# Side-chain substitutions in a minibinder directed at Cas2

The target was the CRISPR-associated endoribonuclease Cas2 from the Patescibacteria group. Its binding site combined a largely hydrophobic helical surface with the exposed edge of a β-strand.

Target sequence: MNYLIRTKSQLHVGPFGKKILLLLGSGLTLSLTSRPDIYFKIIKETAKEWKKINQRNLKEAIKRLYQSKLLDYKNNKDGTVKLILNDNGKKRVLEYNLDQLKIKKPLKWDNLWRLVIFDIPESKKRGRNALALKLKELGFYPLQKSVFIYPYECRDEINFIVEIFDLAPYVRFLRVKNIDIELDLKRYFGLI

Starting sequence of the 88-residue minibinder: DEEFEEAFDEVEEALEELKESDNEDKKKLFLELALLAIEAYAAAQQDDGDSFYLAMDTDGEATIFNDKEIFIKSFKDRLDEVVKKIKQ

The binder's second helix lay across target Gly27, Ile43 and Trp50, its first strand also met Trp50, and its second strand paired with the target's backbone from Val81 to Leu85. All structures and binding outcomes described here were computed, not measured. Each round was built on, and compared with, the best design so far, termed the reference.

## 1. Lys27Ser and Ala62Ile

After Lys27Ser and Ala62Ile, the binder was predicted to hold the target more loosely than the reference did. Binder Lys27, in the second helix, had only grazed target Ser34, whereas Ala62, in the second strand, had shared a backbone hydrogen bond with target Leu83. The variant could not be placed reliably and was discarded. A branched side chain may have crowded the paired strands, although neither substitution was tested alone.

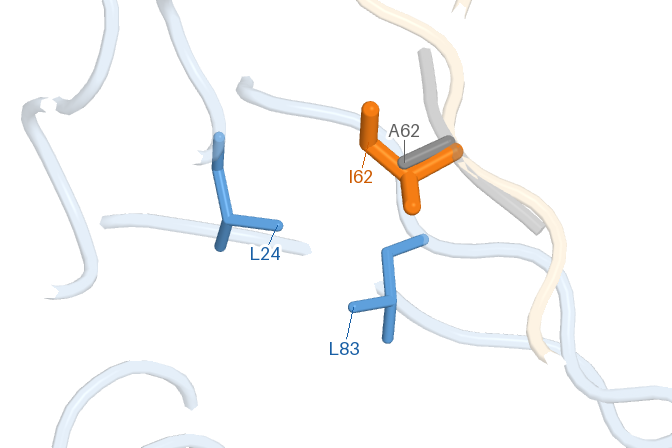
Ala62Ile beside target Leu24 and Leu83, with the old side chain in gray, the new in orange and target residues in blue. Dashes in these pictures mark polar contacts in a single prediction; the discussion ignores those that don't recur across predictions.

## 2. Gln46Asn

When Gln46Asn was introduced into the reference, predicted binding was essentially unchanged. This loop glutamine had merely brushed target Trp50, and the shorter asparagine made no persistent contact, so there was apparently little to lose. The reference stood.

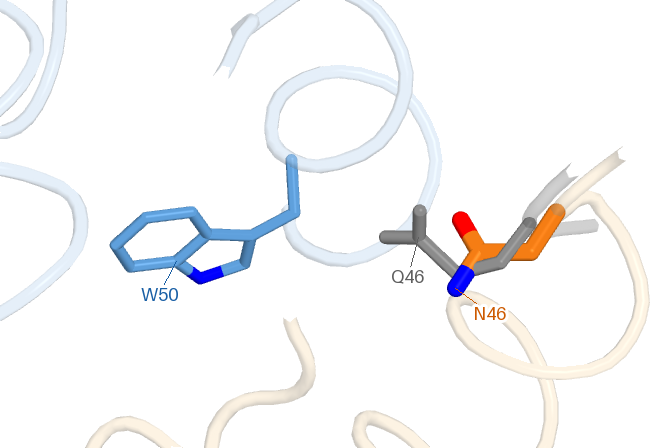
Gln46Asn near target Trp50.

## 3. Leu15Ala

For Leu15Ala, the finding was that modelled binding held steady. Leucine in the binder's first helix had rested against target Tyr39 and Phe40, contacts that alanine did not maintain. That hydrophobic patch therefore seemed dispensable, though the substitution was not adopted.

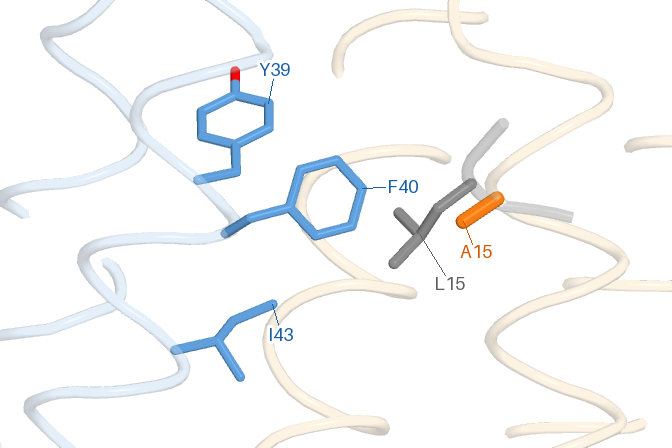
Leu15Ala with target Tyr39, Phe40 and Ile43.

## 4. Leu35Ile and Ala62Tyr

As for Leu35Ile with Ala62Tyr, the variant was predicted to bind far more loosely. Leu35, in the binder's second helix, had lain against target Gly27, while Ala62 paired with target Leu83. No dependable complex emerged, and both substitutions were dropped. Tyrosine may have obstructed strand pairing, or β-branched isoleucine may have fitted poorly against the target's glycine.

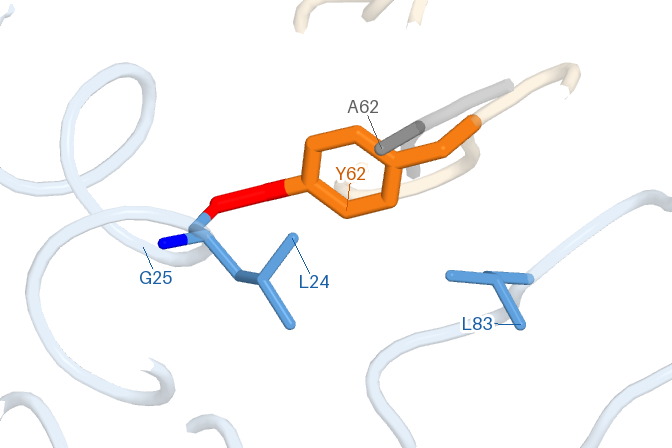
Ala62Tyr with target Leu24, Gly25 and Leu83.

## 5. Phe30Met and Leu31Met

After Phe30Met and Leu31Met, the computed affinity was about the same. In the binder's second helix, Met30 kept only a trace of phenylalanine's contact with target Pro36, while Met31 retained target Leu30 and added Ser31. Binder Leu35 also reached target Ser26, but binder Gln45 left target Lys51. These gains and losses plausibly cancelled, and the reference was retained.

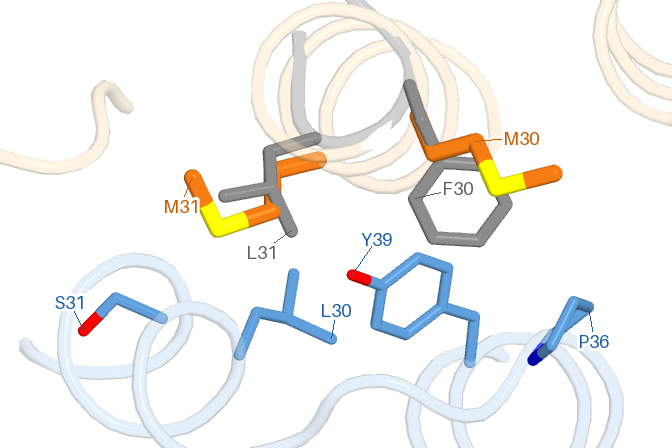
Phe30Met and Leu31Met with target Leu30, Ser31, Pro36 and Tyr39.

## 6. Tyr41Lys and Ile64Phe

Computationally, the binder carrying Tyr41Lys and Ile64Phe bound more favorably than the reference, and it became the new reference. In the second helix, Lys41 met target Ala47 as tyrosine had. In the second strand, Phe64 preserved the backbone bond to target Val81 and exchanged packing against Leu83 for Gln55, Leu58, Lys59 and Val81.

Binder Ala37, Met56 and Thr58 gained contacts with target Ile43, Trp50 and Ser31, respectively, while binder Leu54 lost target Leu24. The ring's longer reach may have helped, but its contribution could not be separated from the lysine's.

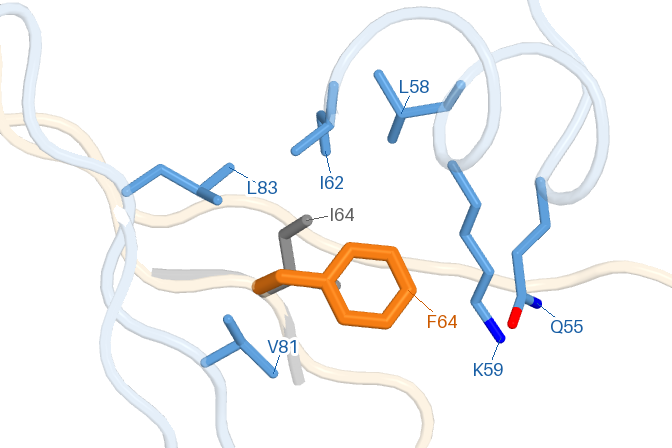
Ile64Phe among target Gln55, Leu58, Lys59, Val81 and Leu83.

## 7. Gly60Val

After Gly60Val, the binder was expected to hold the target far more loosely than the reference did. Gly60, opening the second strand, had bonded to the backbone of target Leu85; with valine, no trustworthy binding arrangement was found. Glycine allows close approach and unusual backbone angles, either of which this position may have required. It was kept.

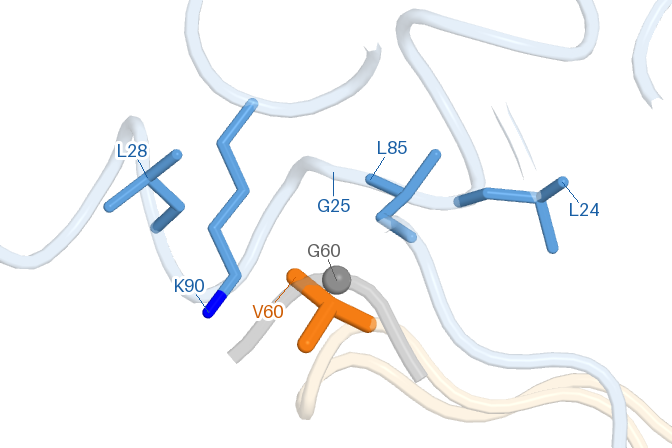
Gly60Val with target Leu24, Gly25, Leu28, Leu85 and Lys90.

## 8. Ile38Ser and Ala62Trp

When Ile38Ser and Ala62Trp were introduced, predicted binding was weakened. Ile38, in the second helix, had packed against target Ile43 and Thr46, whereas serine only skimmed Ile43 and Ala47. Trp62 kept the backbone bond to target Leu83, hydrogen-bonded to the backbone of Leu23 and Leu24, and pressed against Leu24, Thr46 and Trp50.

The binder shifted, gaining some contacts elsewhere but losing those of its Phe30 and Leu31 with target Pro36, Leu30 and Ser31. Displacement by tryptophan, loss of isoleucine's hydrophobic surface, or both may have outweighed the gains. Neither substitution was kept.

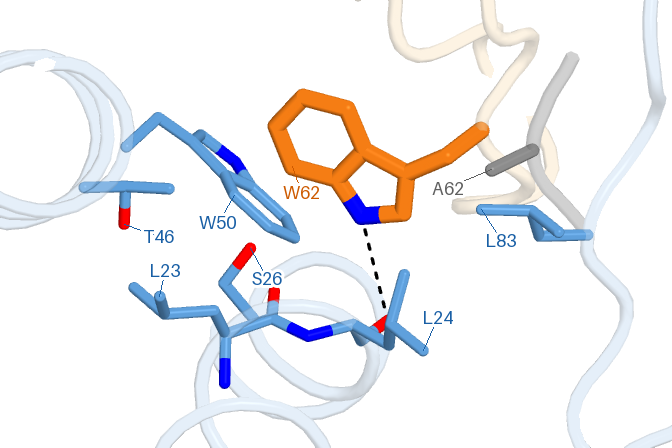
Ala62Trp with target Leu23, Leu24, Thr46, Trp50 and Leu83.

## 9. Phe64Leu

The result for Phe64Leu was that modelled binding deteriorated. Leucine retained the backbone bond to target Val81 and contact with Leu58, but gave up packing against Gln55, Lys59 and Val81. Binder Met56 also traded target Trp50 for Leu23, among other rearrangements. Leucine probably filled this hollow less well than phenylalanine, which stayed in the reference.

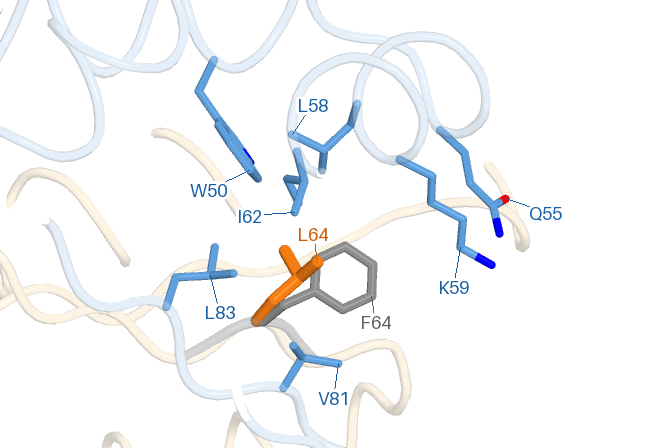
Phe64Leu with target Gln55, Leu58, Lys59 and Val81.

## 10. Ala42Ile and Leu54Asp

In the case of Ala42Ile with Leu54Asp, predicted binding was far looser. Ala42 in the second helix and Leu54 in the first strand had both touched target Trp50. The variant yielded no reliable complex and was set aside. Burying a charged aspartate against the indole was a likely penalty, though crowding by isoleucine could not be excluded.

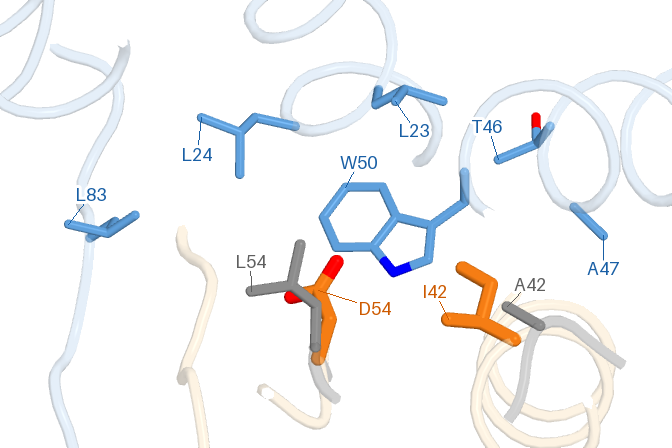
Ala42Ile and Leu54Asp with target Leu23, Leu24, Ala47 and Trp50.

## 11. Leu54Ile

After Leu54Ile, the predicted affinity was higher, and the substitution was carried forward. Both side chains lay against target Trp50, so the contacts did not explain the gain. Isoleucine's general preference for β-strands may have contributed.

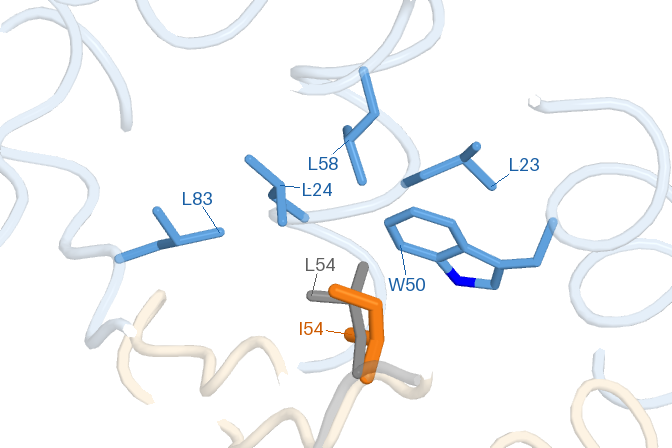
Leu54Ile with target Leu23, Leu24, Trp50, Leu58 and Leu83.

## 12. Ala42Gln and Asn66Ala

Computationally, the binder carrying Ala42Gln and Asn66Ala bound comparably to the reference, which was retained. Ala42 had contacted target Ala47 and Trp50, and glutamine kept only the latter. In a binder loop, Ala66 lost asparagine's faint contact with target Gly79. Binder Gln45 gained a hydrogen bond to the backbone of target Ala47, while binder Thr58 left target Gly27. Position 42 thus appeared able to accommodate a longer, flexible side chain.

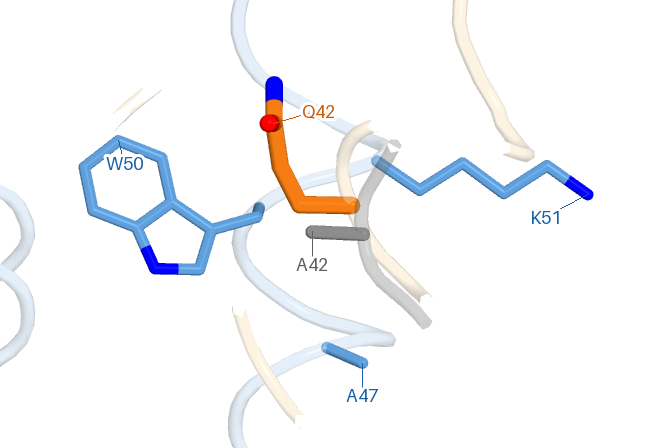
Ala42Gln with target Ala47, Trp50 and Lys51.

## 13. Leu35Val and Ile54Ser

After Leu35Val and Ile54Ser, the binder's modelled hold on the target was far looser. Leu35 had covered target Gly27 and Ile54 had met target Trp50, but the variant could not be positioned with confidence and was rejected. Both substitutions removed hydrophobic surface, and either could have been responsible.

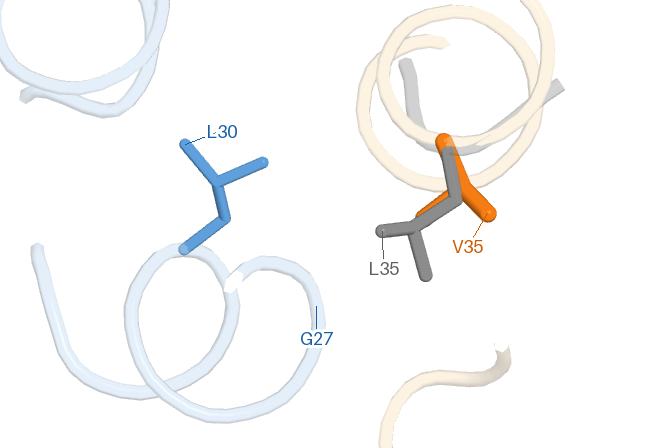
Leu35Val with target Gly27 and Leu30.

## 14. Leu31Ala and Phe64Ile

When Leu31Ala and Phe64Ile were introduced, predicted binding improved, and both entered the reference. Ala31 kept leucine's contacts with target Leu30 and Ser31 but not Tyr39. Ile64, the starting residue, kept target Leu58 and the backbone bond to Val81, exchanging the ring's other contacts for Leu83.

Binder Lys27, Leu35 and Lys41 gained contacts with target Leu32, Ser26 and Lys44, respectively, suggesting that alanine let the second helix settle closer. Neither substitution was isolated, but phenylalanine was evidently not essential at position 64.

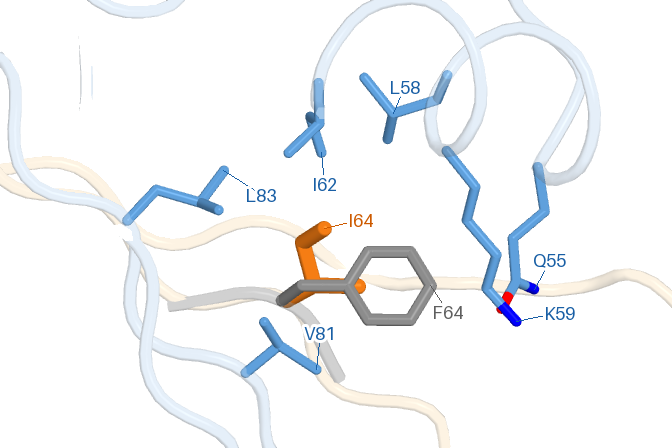
Phe64Ile with target Gln55, Leu58, Lys59, Val81 and Leu83.

## 15. Asp59Asn and Ile70Ala

For Asp59Asn with Ile70Ala, computed binding held steady, and the reference stood. The hydrogen bond from binder loop position 59 to target Lys90 survived, as expected of a backbone interaction. Ile70, in the third helix, had scarcely reached target Asp78 and Thr80. Losing those contacts, and that of binder Lys41 with target Lys44, had little apparent cost.

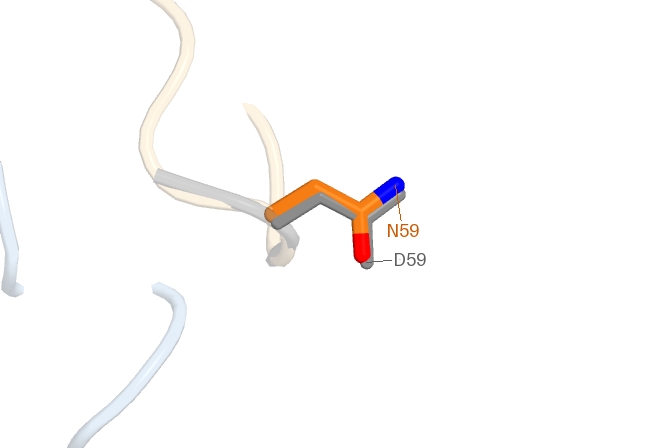
Asp59Asn, with no target residue near enough to be drawn.

## The final design and what the predictions favored

The best design overall came from round 14. It differed from the start by Leu31Ala, Tyr41Lys and Leu54Ile, and was predicted to bind far better, through a confidently modelled interface.

Final sequence: DEEFEEAFDEVEEALEELKESDNEDKKKLFAELALLAIEAKAAAQQDDGDSFYIAMDTDGEATIFNDKEIFIKSFKDRLDEVVKKIKQ

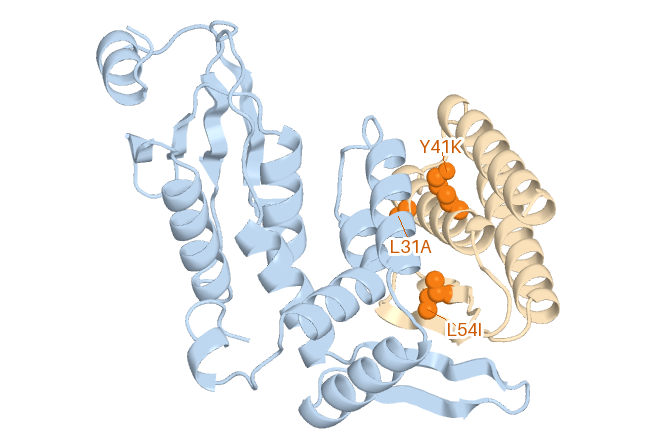
The final complex, with the target in pale blue, the binder in pale orange and side chains differing from the start as orange spheres.

The predictions favored a binder that paired with the target's strand, its Gly60, Ala62 and Ile64 bonding to the backbone of target Leu85, Leu83 and Val81, beside a salt bridge from binder Glu61 to target Lys82. Small residues were preferred at positions 60 and 62: valine at 60 was strongly disfavored, and every variant enlarging 62 fared worse, although each carried a second substitution. At 64, isoleucine and phenylalanine both appeared in improved designs, whereas leucine fell short of phenylalanine.

Around target Trp50, the favored design placed hydrophobic Phe52, Ile54 and Met56, with isoleucine outperforming leucine at 54. Its second helix presented a small Ala31, aliphatic Leu35 and Ile38, and a long Lys41 to the target's helices. Polar residues at 38 or 54 and β-branched residues at 35 appeared best avoided, on the evidence of paired substitutions only. Binder positions 15, 30, 46, 59, 66 and 70 tolerated the replacements tried with little change in predicted binding.